The target is a glycosyltransferase from the gut bacterium Segatella copri, or possibly one domain of it; enzymes of this family transfer sugars onto other molecules. The binder is a nanobody, a single antibody domain that reaches its target mainly through three loops, CDR1, CDR2 and CDR3. Every structure and every outcome described here is computed, not measured.

Target sequence: MEKKKEEVTELTDYKWFCFNGEPFMMYVSHDNAEHATTDFFDMNYNRLPLRMKDPNSDNPPAKPKEFEEMREYAKVLSRHIPFLRVDFYVISHKVYFGELTFFHNAGFCKVKPDKWNIKLGKLVKL

Starting binder sequence: QVQLVESGGGLVQPGGSLRLSCVDSRSTSYSLISNWYRQAPGKERELVAALFGNVRTDYADSVKGRFTISRDNAKNTVYLQMRDLKPEDTAVYYCNLVEDPDDRESPWGQGTQVTVSS

The predicted pose of the binder on its target:
Amino acid sequence: MEKKKEEVTELTDYKWFCFNGEPFMMYVSHDNAEHATTDFFDMNYNRLPLRMKDPNSDNPPAKPKEFEEMREYAKVLSRHIPFLRVDFYVISHKVYFGELTFFHNAGFCKVKPDKWNIKLGKLVKL
Amino acid sequence: QVQLVESGGGLVQPGGSLRLSCVDSRSTSYSLISNWYRQAPGKERELVAALFGNVRTDYADSVKGRFTISRDNAKNTVYLQMRDLKPEDTAVYYCNLVEDPDDRESPWGQGTQVTVSS
């Protein structure tokens, strides 16, 4: 038992794929001591038959209460960008901006603010 | 060690068709993002087509309507179907398979030459 239970249990990383202002897929990974899982969802929170190197979970995560909030932020952040992945963290039911990943001619280009200095609500007022 | 194998290139007349293939023999899982790039002599490598999961595609303006990217997950193979080929499509074509965007990028293969004769 390493820290305050409420803060630990609510730290979840949500990655949203967006095409020019249109979020179209979100995925969530769980990383425990034994192995990690990743599950992919459409915008109605139906699980998509996709996987990466990590398997899908037998017990996929429930739809977060913040799903529509994140979707709106992802829409704004991806406006006028052909392809963008937007990462959010949810900590104690609050949404924090994490990372932007752009798709580019030379491969991916990652842009992140100093994420631990910018986890405040100022970034989410986009 | 090369782990991506592009194939299917060749010499073709203008207006012709080719289908390129790309296999990553290391991979035991699906790639989340699949890409085709090309590089003509003296030019920068450019993105030609991208497939994001099984949901979205994106193409360079110069190939829209003529090229189609697709993936056969059972064969772990990505295709680029090229139709109505033009001399300006002459280049070495490279695939790039991204299993997880947060992981190290895959190394480039040797590519496959496409030559569209005048």
């Amino acid at each position: 038992m390493e820290k305050k239970k409420e803060e630990v249990t609510e730290l979840t990383d949500y990655k949203w794929f967006c095409f020019n202002g249109e979020p179209f897929m979100m995925y969530v990974s769980h990383d425990n001591a034994e192995h990690a899982t990743t599950d992919f969802f459409d915008m109605n929170y139906n699980r998509l038959p996709l996987r990466m190197k990590d398997p899908n979970s037998d017990n996929p995560p429930a739809k977060p209460k913040e799903f529509e909030e994140m979707r709106e932020y992802a829409k704004v952040l991806s406006r006028h960008i052909p392809f963008l992945r937007v990462d959010f963290y949810v900590i104690s039911h609050k949404v924090y901006f994490g990372e932007l990943t752009f798709f580019h001619n030379a491969g991916f280009c990652k842009v992140k603010p100093d994420k631990w200095n910018i986890k405040l609500g100022k970034l989410v007022k986009l | 060690q090369v782990q991506l194998v592009e194939s299917g290139g060749g010499l073709v007349q203008p207006g012709g068709s080719l289908r390129l293939s790309c296999v990553d023999s290391r991979s035991t899982s699906y790639s989340l993002i699949s890409n085709w790039y090309r590089q003509a002599p003296g030019k920068e490598r450019e993105l030609v087509a991208a497939l994001f999961g099984n949901v979205r595609t994106d193409y360079a303006d110069s190939v829209k309507g003529r090229f189609t990217i697709s993936r056969d997950n059972a064969k772990n193979t990505v295709y680029l179907q090229m139709r109505d080929l033009k001399p300006e499509d002459t280049a070495v074509y490279y695939c790039n398979l991204v299993e997880d965007p947060d992981d190290r990028e895959s190394p480039w293969g040797q590519g496959t030459q496409v030559t569209v004769s005048s």

Numbering simply counts along each chain as shown, not by an antibody scheme. The site on the target is largely greasy and aromatic. Its strands offer Phe17, Phe19, Phe24, Met25, Tyr27 and Phe40, and its loops add Leu48, Pro49, Leu50, Met52, Phe83, Phe103 and Phe108. Charge gathers at one side, where Lys15, Arg85 and Lys110 lie close to the acids Asp87 and Glu99. In the starting model, the binder's Leu32 and Ile33 (CDR1) and Phe52 and Val55 (CDR2) sit among the greasy residues, while its Asp102 (CDR3) forms salt bridges with the three basic ones. Each round below edits the working design, meaning the best one so far.

The first round combines I33V, D58N and D102R. Together they seem to diminish predicted affinity, so the starting binder remains the working design. Binder Ile33 touches the target's Phe17, Phe103 and Phe108, and Asp58 only grazes Phe19. Asp102 pairs with the target's Lys15, Arg85 and Lys110. No reliable placement emerges for the edited side chains, but an arginine at 102 would bring positive charge to a positive patch, and repulsion is a likely part of the loss.

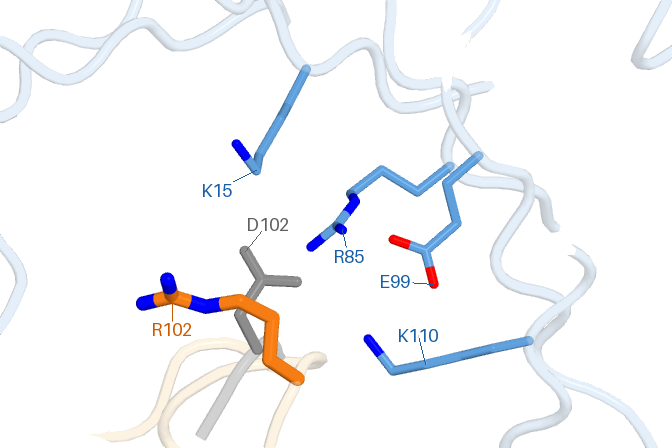
D102R on the binder, with the old side chain in gray, the new one in orange, and the target's Lys15, Arg85, Glu99 and Lys110 in blue. The close-ups each come from a single predicted structure, whose polar contacts are dashed; the text counts only contacts that most of the models share.

The next round brings S29A, V55A and V98S. Checked in silico, the trio looks like a severe downgrade, and it is set aside. Binder Ser29 has no lasting contact to lose. Val55 rests against the target's Phe24, though, and Val98 against Phe108. Alanine is smaller and serine is more polar, so the likely cost is lost greasy contact, although the model gives no dependable view of the new interface and the edits cannot be separated.

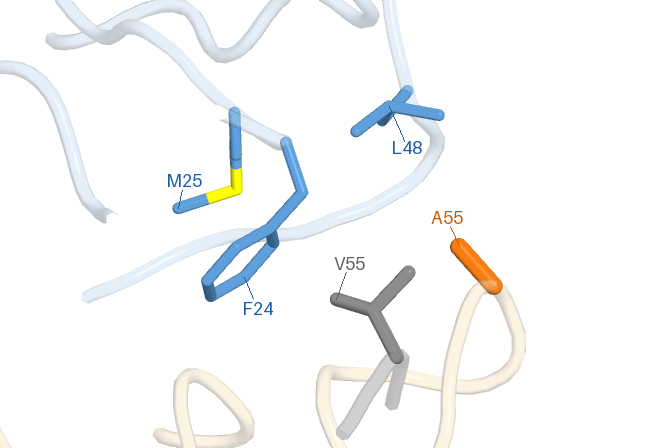
V55A on the binder, with the target's Phe24, Met25 and Leu48.

S29I, L32E and E99D come together next. With them, the predicted association of binder and target seems to deteriorate badly, and the working design stands. Binder Leu32 is buried among the target's Phe17, Tyr27, Phe40 and Met52, whereas Glu99 only brushes Met52 and Lys53. The new contacts cannot be read with confidence. Placing a charged glutamate in so greasy a pocket is the likeliest problem, though the other two edits may contribute.

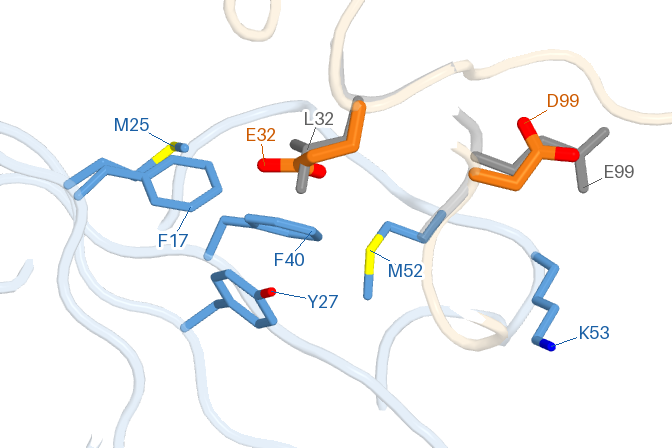
L32E and E99D on the binder, laid onto the earlier design's pose, with the target's Phe17, Met25, Tyr27, Phe40, Met52 and Lys53.

R56E is tried alone. It weakens predicted binding to the target and is not kept. In the working design, binder Arg56 lies along the target's Phe19 and Phe24 and forms a salt bridge with Glu22. Glutamate reverses the charge, so attraction to Glu22 probably becomes repulsion. The model does not settle on a position for the new side chain, but here the loss belongs to this one edit.

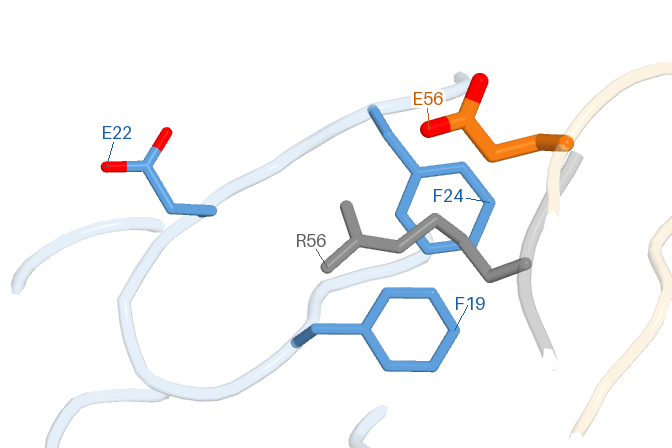
R56E on the binder, with the target's Phe19, Glu22 and Phe24.

Y30F and V55G form the next round. If the binder is given both, it will likely bind the target worse, so neither is carried forward. Binder Tyr30 sits against the target's Arg51, and phenylalanine differs from it only by a missing hydroxyl. Glycine at 55 removes the whole side chain that meets Phe24, which may be the larger loss. The edited interface is too uncertain to confirm that.

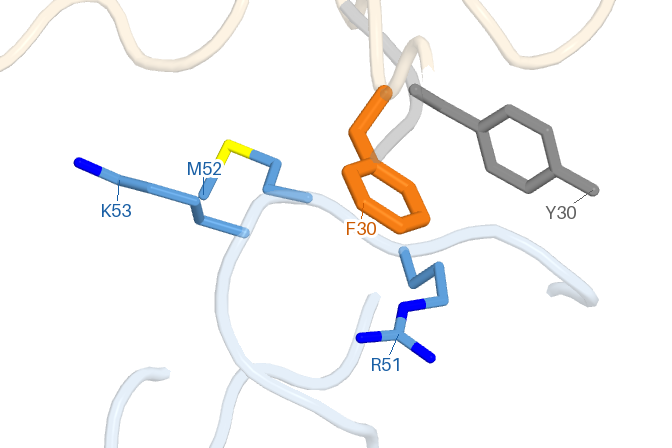
Y30F on the binder, with the target's Arg51, Met52 and Lys53.

Next come S29E, V55L and V98I. This set seems to leave predicted affinity about where it was, and the working design is unchanged. Glu29 comes only loosely near the target's Arg51. Leu55 trades Phe24 for Met25 and Leu48, Ile98 keeps its contact with Phe108, and the binder's Pro101 gains Phe103. Positions 55 and 98 both stay greasy, which probably explains why little changes.

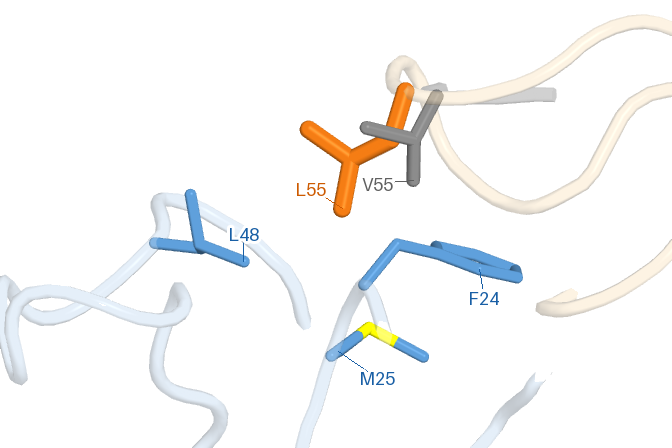
V55L on the binder, with the target's Phe24, Met25 and Leu48.

R56L, V98I and D103G are then combined. Checked in silico, they look like a large downgrade, and the working design stays. Leucine at 56 cannot keep the salt bridge between binder Arg56 and the target's Glu22. Val98 touches Phe108, and Asp103 has no lasting partner. With the variant's pose unresolved, the contacts do not show which edit does the damage.

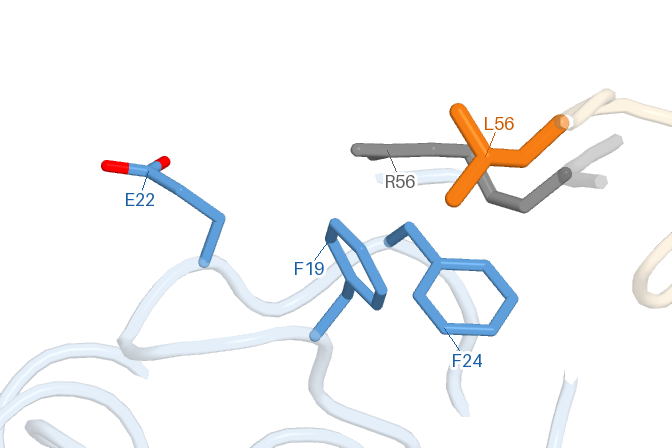
R56L on the binder, with the target's Phe19, Glu22 and Phe24.

N54Q arrives with R104P. With this pair, the predicted association of binder and target seems to improve, and both edits enter the working design. In CDR2, Gln54 keeps the contact that Asn54 made with the target's Leu50. In CDR3, Arg104 had no settled contact, while Pro104 now lies against Phe108. Elsewhere, binder Ile33 reaches Phe83, and Glu99 hydrogen-bonds to the backbone of Lys53. The added greasy contact at 104 may help, but nothing here separates the two edits.

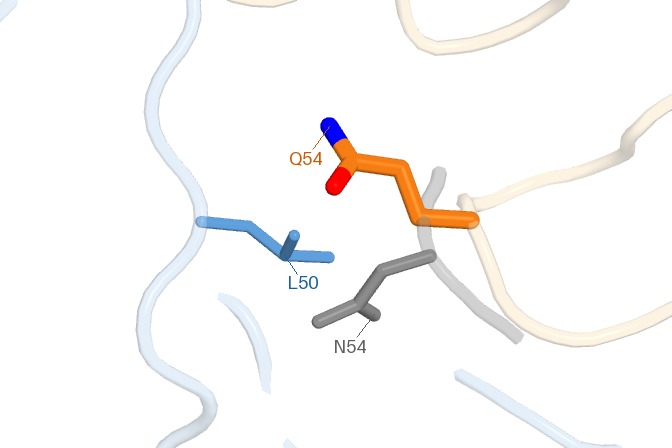
N54Q on the binder, with the target's Leu50.

R56Y and D102W follow. The pair greatly weakens predicted binding to the target, and the working design is kept. Tyrosine at 56 gives up the charge that pairs with the target's Glu22. Tryptophan at 102 gives up the acid that answers Lys15, Arg85 and Lys110. Losing these salt bridges is a reasonable explanation, though the model offers no trustworthy pose and the two losses are mixed.

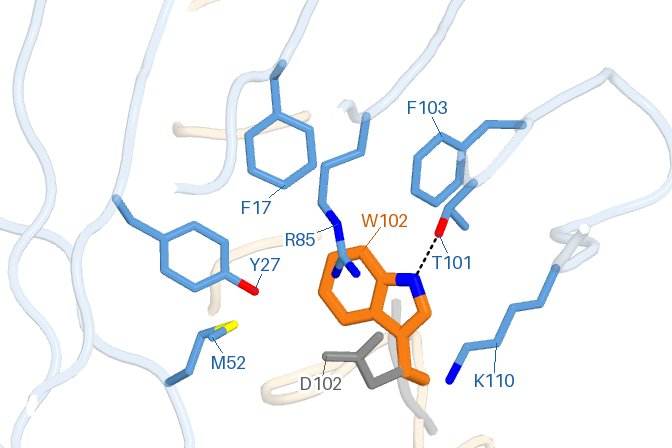
D102W on the binder, with the target's Phe17, Tyr27, Met52, Arg85, Thr101, Phe103 and Lys110.

Y30F returns with F52Y and Q54G. If the binder is given all three, it will likely bind the target worse, and they are dropped. The pose shifts. Phe30 keeps a backbone hydrogen bond with the target's Arg51 but now leans on Leu50. Tyr52 retains Phe83 while losing Phe19 and Phe103, and Gly54 no longer reaches Leu50. Binder Asn35 and Asp58 also lose contacts. The reduced greasy contact around 52 and 54 probably matters, in shares that cannot be assigned.

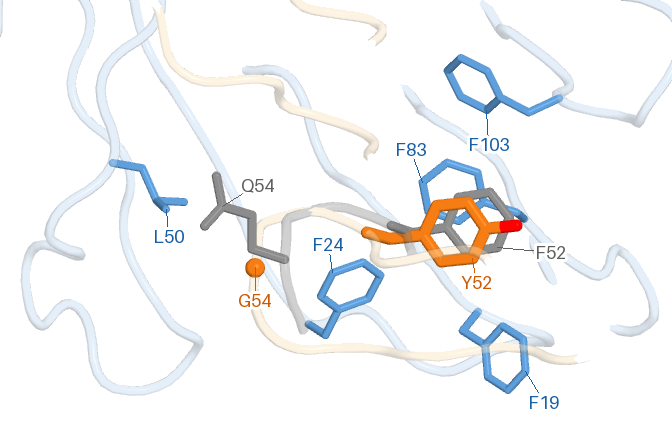
F52Y and Q54G on the binder, with the target's Phe19, Phe24, Leu50, Phe83 and Phe103.

Y30H, R56L and D58H are made together. They seem to enhance predicted affinity, and all three join the working design. His30 loses the contacts Tyr30 had with the target's Arg51. Leu56 gives up the salt bridge with Glu22 but rests on Phe24 and Leu48, and His58 touches both Phe19 and Phe24 where Asp58 met only Phe19. As the pose shifts, framework Tyr37 gains a hydrogen bond to the backbone of Phe103, and Leu47 gains Phe19 and Phe83. A better greasy and aromatic fit is the likely reason, shared among the three edits.

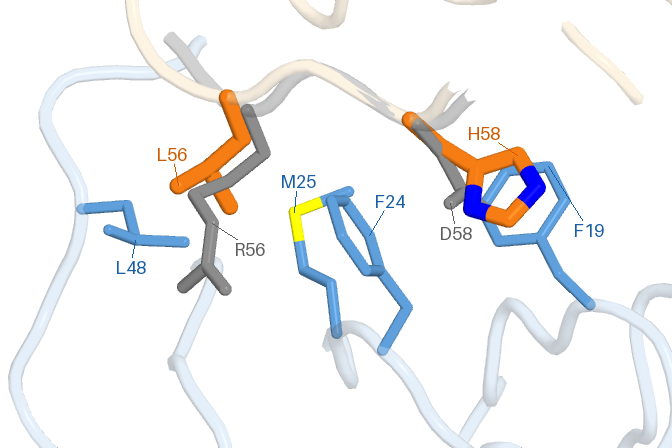
R56L and D58H on the binder, with the old binder laid onto the new pose and the target's Phe19, Phe24, Met25 and Leu48.

V55W is paired with H58D, which restores the earlier aspartate. Checked in silico, the pair looks like a large downgrade and is rejected. In the working design, binder Val55 touches the target's Pro49 and Leu50, and His58 touches Phe19 and Phe24. Tryptophan may be too bulky for the space at 55, and aspartate gives up an aromatic ring beside two others. The variant's contacts remain unclear, so the blame stays divided.

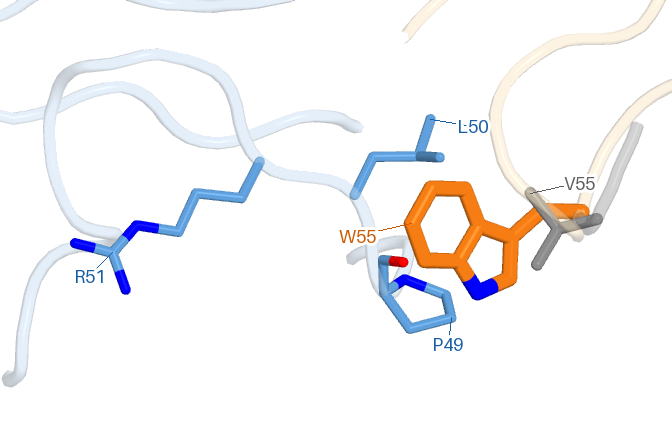
V55W on the binder, laid onto the earlier design's pose, with the target's Pro49, Leu50 and Arg51.

G53A stands alone. With it, the predicted association of binder and target seems to deteriorate sharply, and Gly53 stays. The glycine only skims the target's Leu50, whereas Ala53 presses on Met25 and the pose shifts. Some CDR1 contacts appear, but Tyr37 loses its hydrogen bond to the backbone of Phe103, and Leu47 loses Phe19 and Phe83. Even one added methyl group is probably too much in this spot.

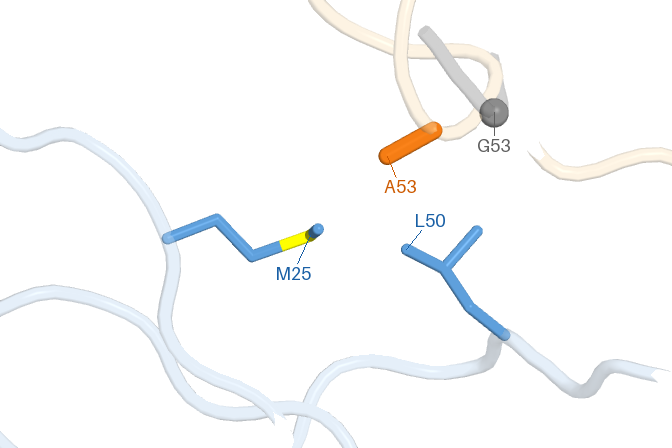
G53A on the binder, with the old binder laid onto the new pose and the target's Met25 and Leu50.

D102E and D103E lengthen two neighboring acids in CDR3. They leave predicted binding to the target about unchanged, and the working design stays as it is. Asp102 pairs with the target's Arg85; Glu102 pairs with both Lys15 and Arg85 but also lies near the acids Asp87 and Glu99. Glu103 makes only slight contact with Lys53 and Phe108. Binder Pro101 loses Phe17 and Pro104 loses Phe108, while Glu105 gains contact with Gly107 and Phe108. Keeping the negative charge at 102 probably keeps the balance.

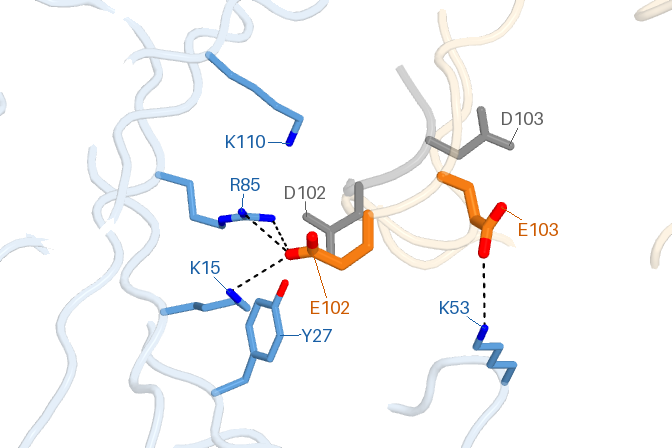
D102E and D103E on the binder, with the target's Lys15, Tyr27, Lys53, Arg85 and Lys110.

E105P is a single edit near the end of CDR3. If the binder is given it, it will likely bind the target better, and the edit is carried forward. Glu105 only grazes the target's Phe108, while Pro105 rests firmly against it. Binder Phe52 also gains Leu50, although His58 loses Phe24 and Pro104 loses Phe108. Exchanging a charged side chain for a greasy one beside a phenylalanine is the likely benefit.

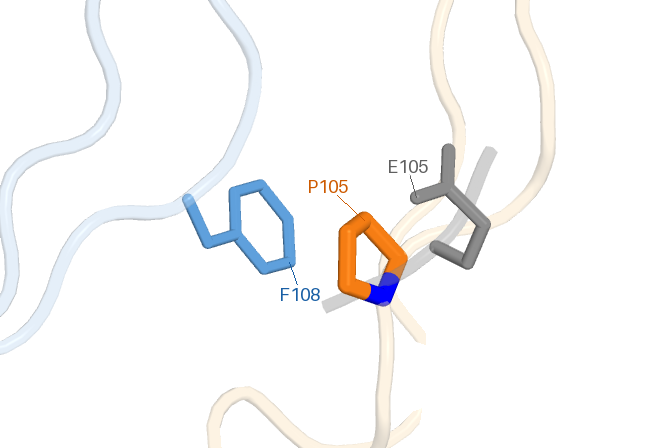
E105P on the binder, with the target's Phe108.

The best design overall is therefore the one that carries N54Q, R104P, Y30H, R56L, D58H and E105P. It is predicted to bind far better than the starting binder.

Final binder sequence: QVQLVESGGGLVQPGGSLRLSCVDSRSTSHSLISNWYRQAPGKERELVAALFGQVLTHYADSVKGRFTISRDNAKNTVYLQMRDLKPEDTAVYYCNLVEDPDDPPSPWGQGTQVTVSS

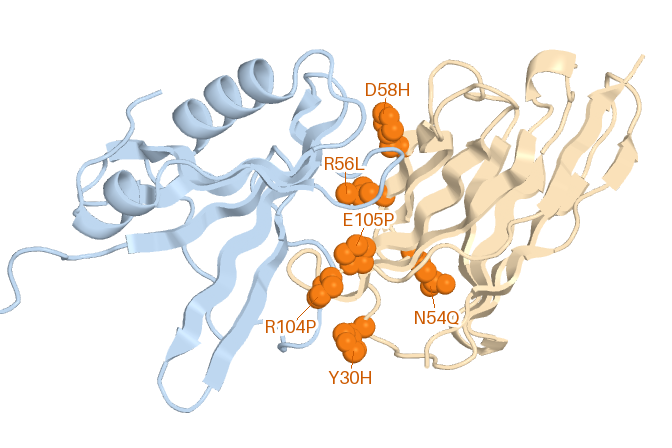
The whole final complex, with the target in pale blue, the binder in pale orange, and the side chains that differ from the start as orange spheres.

The predictions favor a binder that meets this target with a broad greasy surface and one well-placed acid. Leu32, Ile33 and Phe52 carry the center, among the target's Phe17, Phe19, Phe40, Met52 and Phe83, and rounds that put a charge at 32 or a hydroxyl at 52 fare worse, though always alongside other edits. Position 55 appears to want a mid-sized greasy side chain: valine serves, leucine is tolerated, and alanine, glycine and tryptophan appear only in losing combinations. Position 98 is similar, since isoleucine holds in one set and fails in another.

Position 102 calls for an acid facing Arg85 and Lys110; glutamate is tolerated, while arginine and tryptophan occur only in rounds that lose. Position 56 depends on its surroundings. Glutamate alone is harmful, and leucine fails in one combination but belongs to a successful one with His30 and His58. Two lessons rest on single edits: keep Gly53 small, and place proline rather than glutamate at 105, against Phe108. Above all, avoid charge in the greasy center, positive charge beside Lys15, Arg85 and Lys110, and added bulk where CDR2 runs close to the target.